Engineer: How does a nanobody grip a site that mixes greasy side chains, positively charged lysines and a loop with exposed backbone? That is the problem posed by this bacterial T9SS C-terminal target domain-containing protein.

The target sequence: MLSVKPISENIPNEFQLYQNYPNPFNPSTEIKFSIPNDVHVNIRIYNLTGEEVLTLLDEDKTTGYYSIIFEGSNFASGVYFYKLEAGSFSDVKKMVLIK

The starting nanobody: QVQLVESGGGLVQAGGSLRLSCAASGFTSSKFLAAWYRQAPGKEREWVAAIVIDDGLTKYADSVKGRFTISRDNAKNTVYLQMNSLKPEDTAVYYCYVLASNKYWGQGTQVTVSA

The two are predicted to dock like this:
Amino acid sequence: MLSVKPISENIPNEFQLYQNYPNPFNPSTEIKFSIPNDVHVNIRIYNLTGEEVLTLLDEDKTTGYYSIIFEGSNFASGVYFYKLEAGSFSDVKKMVLIK
Amino acid sequence: QVQLVESGGGLVQAGGSLRLSCAASGFTSSKFLAAWYRQAPGKEREWVAAIVIDDGLTKYADSVKGRFTISRDNAKNTVYLQMNSLKPEDTAVYYCYVLASNKYWGQGTQVTVSA
């Protein structure tokens, strides 16, 4: 799912990548992040071999809190990583798909 | 500047063992996944083994299960590949891979297994 929605009207004061919820998940999970200034953002999904298996988000974002759904229906159960890149900020979290 | 330096490769007879090391330096952010890949002459690079840095979860390619063990020493920023019961088909350049803020690759170390 590639839909991205602002969570709040409040202005975040830092970049943040949040732990997905639910986790473990079946088959979808919500990934939240915050953007304190306008920047190009991407979120990429990696499998346990370290290969990118999906670009979930790759677009310009304004200041705000955001949420995006990762749909795991077409992926095997297992450990995945999601990486947020936003300007010079980068962070990675681990998530577990159990179908 | 980030560096991954592999060592421990060499020539060994079939049935023998080698231990590869991958020393990581220059990382300013967390490392999340380390892996070994290999590439034999005329073949595509293939994944061999991976380890999740924070909890030690491992996964192996079917061709090496039971013979190879990936491990890490987080205090030394080093990842290892213990290769036992080596076969001629294990001959390849072995590359260290780390997923952190970016994807990082080492320069490779040659492993040659003679019959």

Analyst: Every structure and outcome here is computed, and none is measured. Numbering runs sequentially along each chain, with no antibody scheme.

Engineer: The starting design is our template. What does D55M do in its CDR2?

Analyst: Predicted binding stays about level, so the template stands. Aspartate forms a salt bridge with target K94, while methionine rests against that lysine. Nonpolar contact may make up for the lost charge pair.

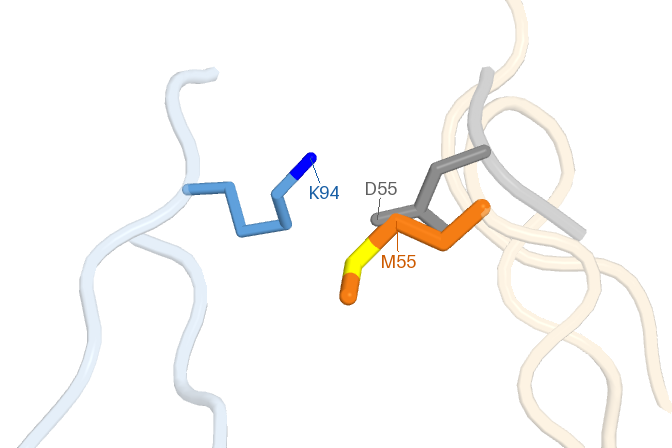
D55M beside target K94, with the old side chain gray, the new one orange and target residues blue. These views use one predicted model apiece and draw its polar contacts as dashes; the description keeps to bonds found in a majority of the models.

Engineer: What about L33K, in CDR1?

Analyst: That is a large predicted loss. Leucine nestles against target L48 and F81, and with lysine the nanobody has no reliable placement. Burying a charge between those hydrophobic groups is probably too costly, so leucine stays.

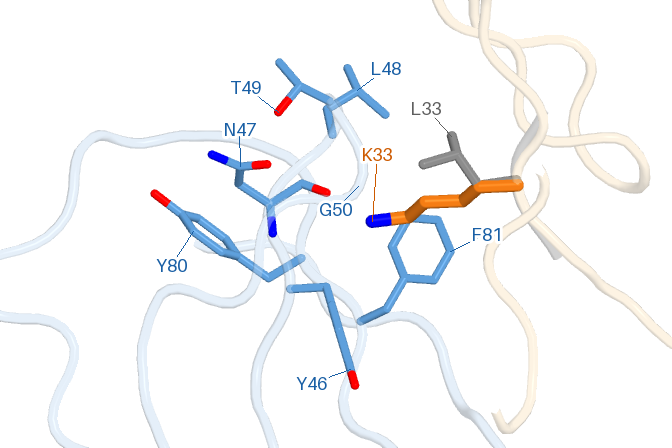
L33K, laid onto the earlier design's pose, with target Y46 through G50, Y80 and F81.

Engineer: And Y97H, in CDR3?

Analyst: It is predicted to diminish binding sharply. Tyrosine lies against target G50 and hydrogen-bonds to its backbone, whereas the histidine variant cannot be positioned with confidence. The shorter side chain may fail to reach that loop. Tyrosine remains.

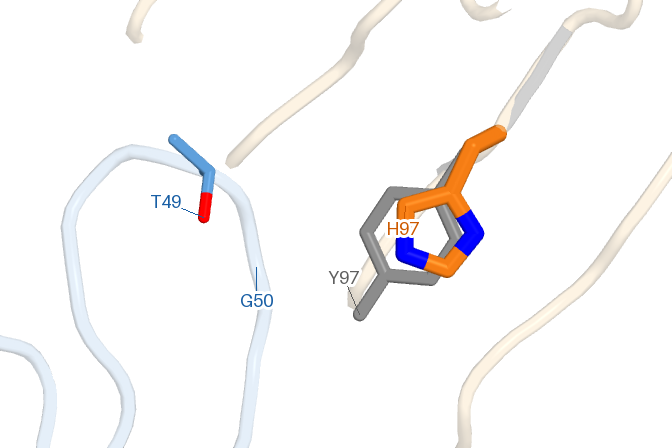
Y97H near target T49 and G50.

Engineer: How does S101A fare in the same CDR?

Analyst: Expected binding hardly moves, and serine is kept. Both residues hydrogen-bond to target S90 through their own backbone, which likely makes the serine hydroxyl dispensable.

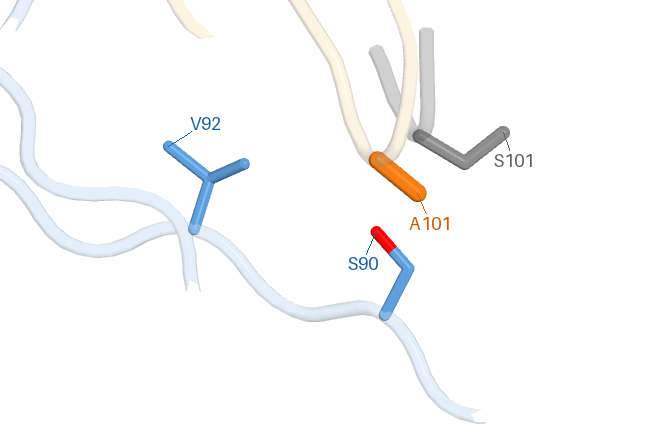
S101A with target S90 and V92.

Engineer: What comes of K59V, in CDR2?

Analyst: A large predicted loss rules it out. Lysine leans on target L48, and valine leaves the binding arrangement uncertain. Lysine's long hydrocarbon stem may provide reach that a short, branched side chain lacks.

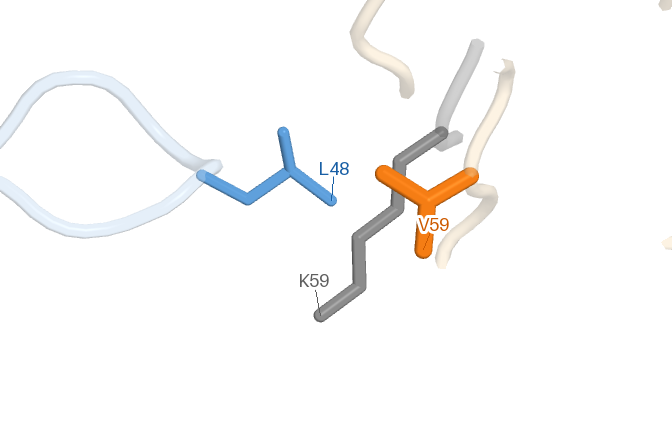
K59V beside target L48.

Engineer: What happens with F32Y, in CDR1?

Analyst: The prediction is roughly unchanged, as is the template. Phenylalanine touches target F81 and V92, while tyrosine holds no consistent contact. The contacts do not explain why that costs so little.

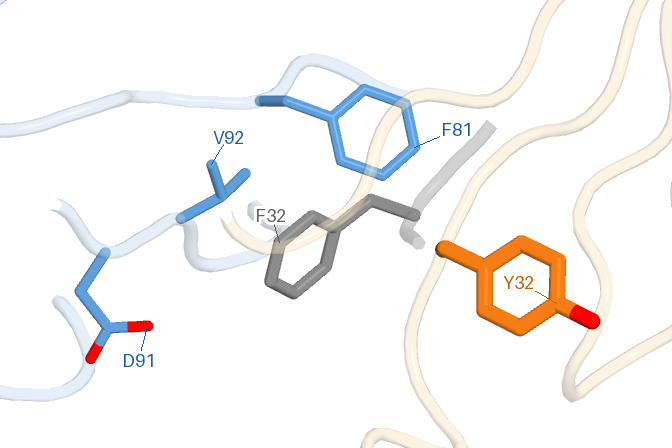
F32Y near target F81, D91 and V92.

Engineer: And A50S, in CDR2?

Analyst: This swap is predicted to boost binding, and it enters the template. Alanine only grazes target L48, but serine hydrogen-bonds to that residue's backbone. A small hydroxyl seems to satisfy a polar group on the loop while adding little bulk.

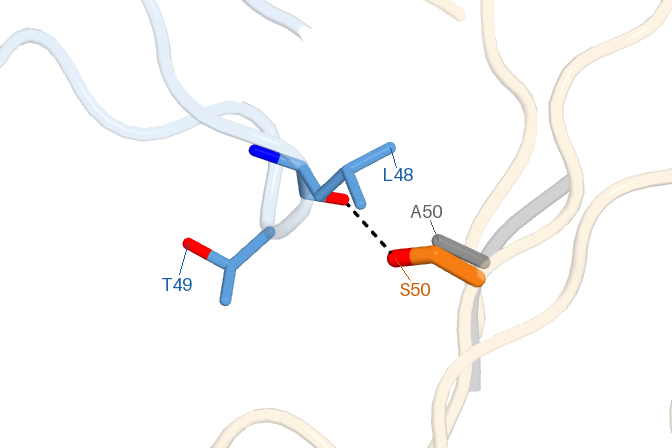
A50S with target L48 and T49.

Engineer: With binder S50 in place, what does F32Y do?

Analyst: Again there is no clear predicted change, so phenylalanine stays. This time tyrosine keeps the contacts with target F81 and V92 and adds a hydrogen bond to the V92 backbone. Binder S101 also settles against target S90. The new bond may merely repay the cost of taking the hydroxyl out of water.

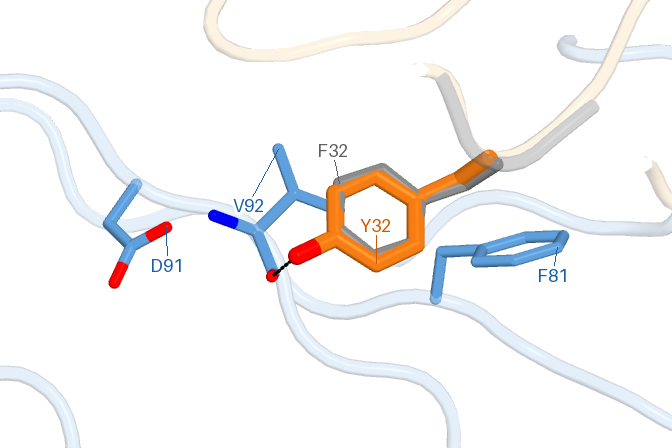
F32Y in the S50 background, with target F81, D91 and V92.

Engineer: Back in CDR3, how about Y97D?

Analyst: It brings a predicted loss and is dropped. Aspartate keeps neither tyrosine's contact with target G50 nor its hydrogen bond, and binder K103 loses touch with target Y46. Together with histidine, this suggests the position needs tyrosine's length and ring.

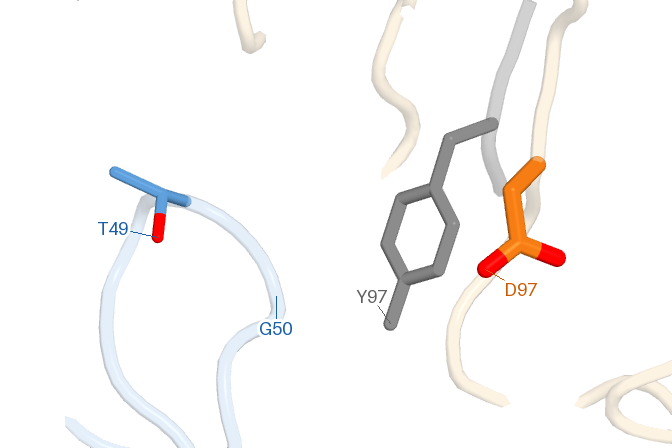
Y97D near target T49 and G50.

Engineer: What does S50T do in CDR2?

Analyst: Threonine is predicted to diminish binding, so serine stays. The hydrogen bond to the target L48 backbone survives, threonine adds contact with L48, and binder L33 now meets target G50. Those additions do not explain the loss, though the extra methyl might strain a tight fit.

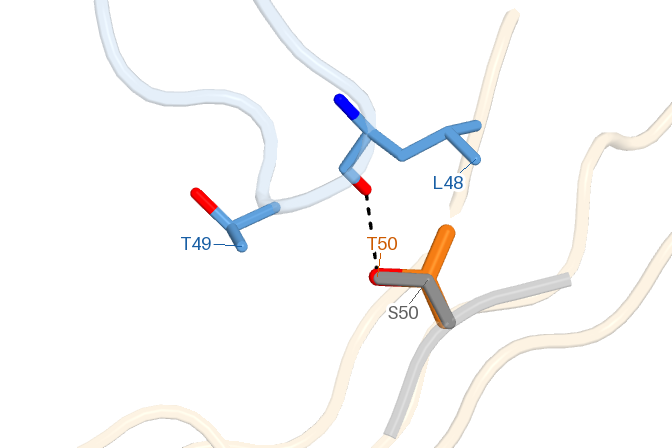
S50T with target L48 and T49.

Engineer: And S101H, in CDR3?

Analyst: This round is a predicted draw, leaving the template alone. Histidine retains the bond from its own backbone to target S90 and adds one to the S90 backbone, while binder K103 parts from target Y46. The changes may cancel.

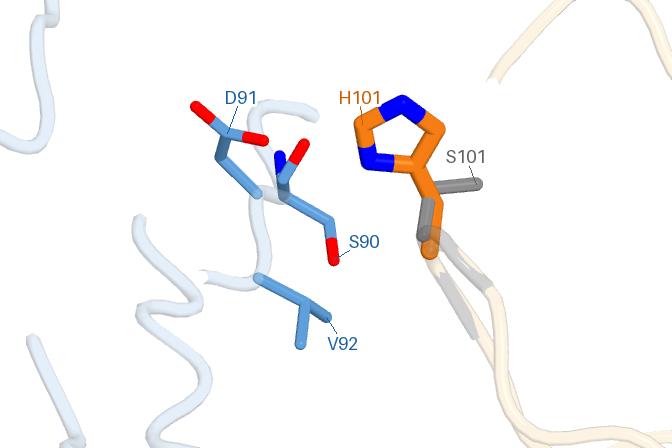
S101H beside target S90, D91 and V92.

Engineer: What about L99R, nearby in CDR3?

Analyst: The predicted loss is large, and leucine is retained. Leucine sits against target Y46 and F81. Arginine still touches Y46 and hydrogen-bonds to it, but gives up F81 and brings its positive charge close to target K83.

The interface shifts too. Binder D54 loses its salt bridge to target K94, binder K103 leaves target Y46, and the backbone bond from binder S101 moves from target S90 to K83. Binder L57 picks up target V79, apparently too little to offset the repulsion and lost contacts.

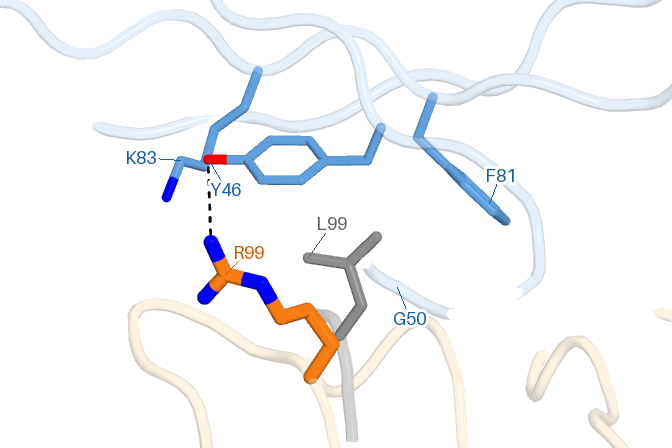
L99R among target Y46, G50, F81 and K83.

Engineer: How does D55M fare on the current template?

Analyst: Here it gives a predicted gain and is carried forward with A50S. Methionine again trades the salt bridge for contact along target K94, and now binder V52 meets that lysine as well. The two may form a hydrophobic bed for its stem. Only A50S separates this round from the earlier neutral one, so the benefit appears to depend on that background.

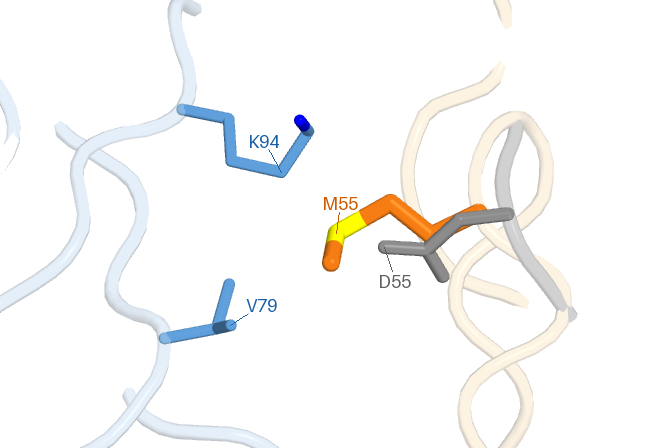
D55M in the S50 background, with target V79 and K94.

Engineer: And S101A, now that both swaps are present?

Analyst: Modelled binding is much the same, so serine remains. Either residue lies against target S90 and bonds to it through the binder's backbone. Again the hydroxyl seems to matter little.

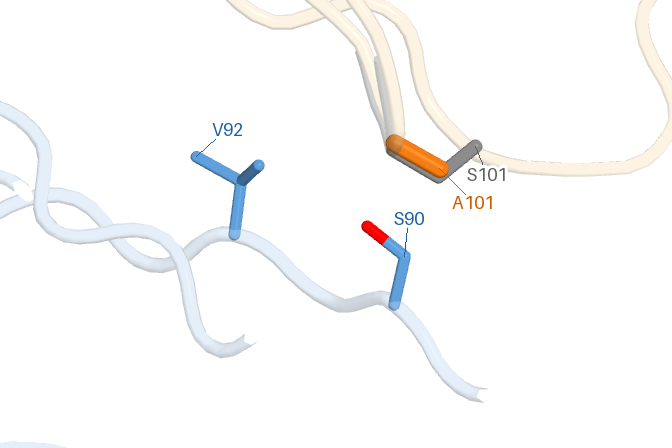
S101A in the S50 and M55 background, with target S90 and V92.

Engineer: What does L33N do in CDR1?

Analyst: It is predicted to diminish binding greatly and is set aside. Leucine's contacts with target L48 and F81 give way to a complex with no dependable geometry. Neutral asparagine suffers as lysine does, which points to a need for hydrophobic surface, beyond simply avoiding charge.

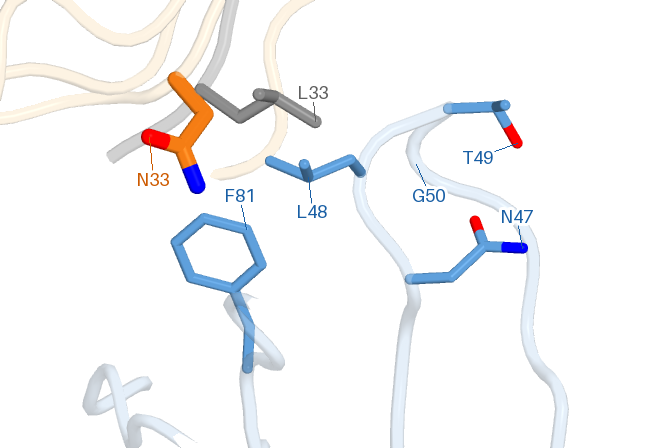
L33N, laid onto the earlier design's pose, with target N47 through G50 and F81.

Engineer: How about D54Y, in CDR2?

Analyst: A large predicted loss follows, so aspartate stays. It pairs with target K94, whereas the tyrosine variant finds no convincing position on the target. A bulky, neutral ring cannot supply that charge pairing and may also crowd the site.

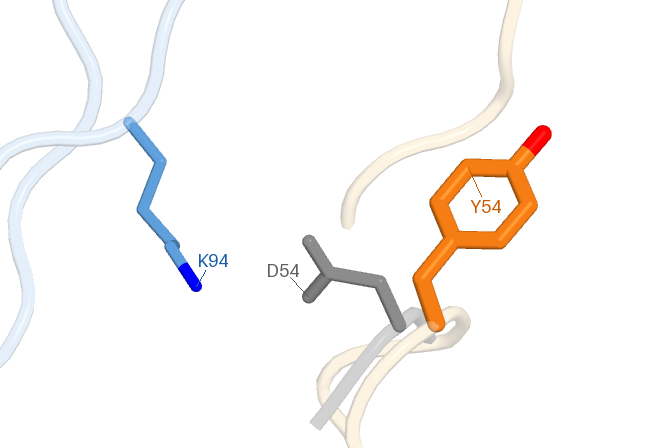
D54Y beside target K94.

Engineer: And D54E at the same position?

Analyst: That is also a predicted loss, though a smaller one, and it is not kept. Glutamate preserves the charge, yet the salt bridge disappears and no lasting contact replaces it. Binder V52 also leaves target K94, while binder N102 gains a hydrogen bond to target K83. One extra methylene seems enough to misplace the carboxylate.

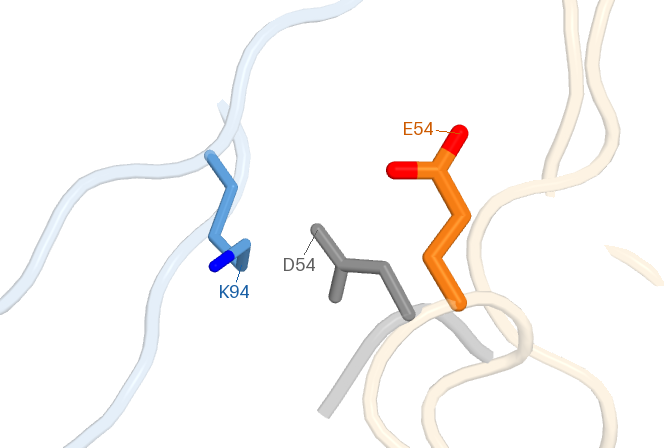
D54E beside target K94.

Engineer: What comes of F32M, in CDR1?

Analyst: Methionine is predicted to boost binding and joins the template. It keeps phenylalanine's contacts with target F81 and V92 and also reaches K93. A flexible chain may follow this strand more closely than the ring of phenylalanine or tyrosine.

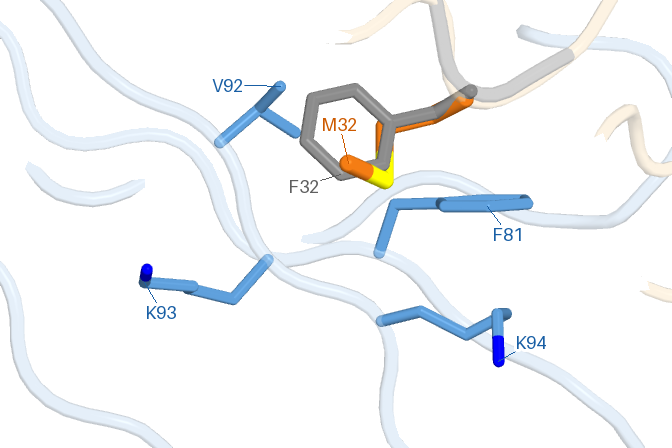
F32M with target F81, V92, K93 and K94.

Engineer: Which design comes out best overall?

Analyst: F32M+A50S+D55M, which shows a large predicted gain over the start and a confidently modelled interface.

Its sequence: QVQLVESGGGLVQAGGSLRLSCAASGFTSSKMLAAWYRQAPGKEREWVASIVIDMGLTKYADSVKGRFTISRDNAKNTVYLQMNSLKPEDTAVYYCYVLASNKYWGQGTQVTVSA

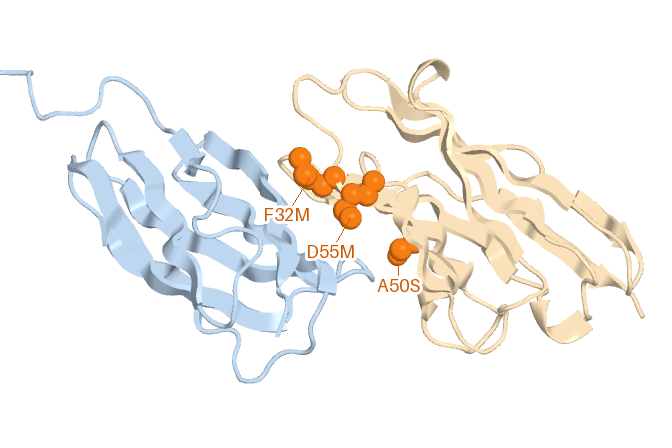
The whole final complex, with the target pale blue, the binder pale orange and the side chains of F32M+A50S+D55M as orange spheres.

Engineer: So what does this target want from a binder?

Analyst: The predictions favor hydrophobic side chains around target F81: leucines at binder positions 33 and 99, and a flexible methionine at 32. Along the target loop, they favor hydrogen bonds from binder S50, Y37 and Y97 to the backbone of L48, T49 and G50, respectively. Binder K59 and W47 flank that loop, although the framework residues Y37 and W47 are never varied. At target K94, they favor a short acid at binder 54, with nonpolar support from V52 and, once S50 is present, M55.

Binder position 101 tolerates serine, alanine or histidine, probably because its backbone does the work. Elsewhere on the binder, the predictions argue against polar residues at 33, arginine at 99 near target K83, shorter side chains at 59 or 97, branching at 50, and larger replacements for aspartate at 54.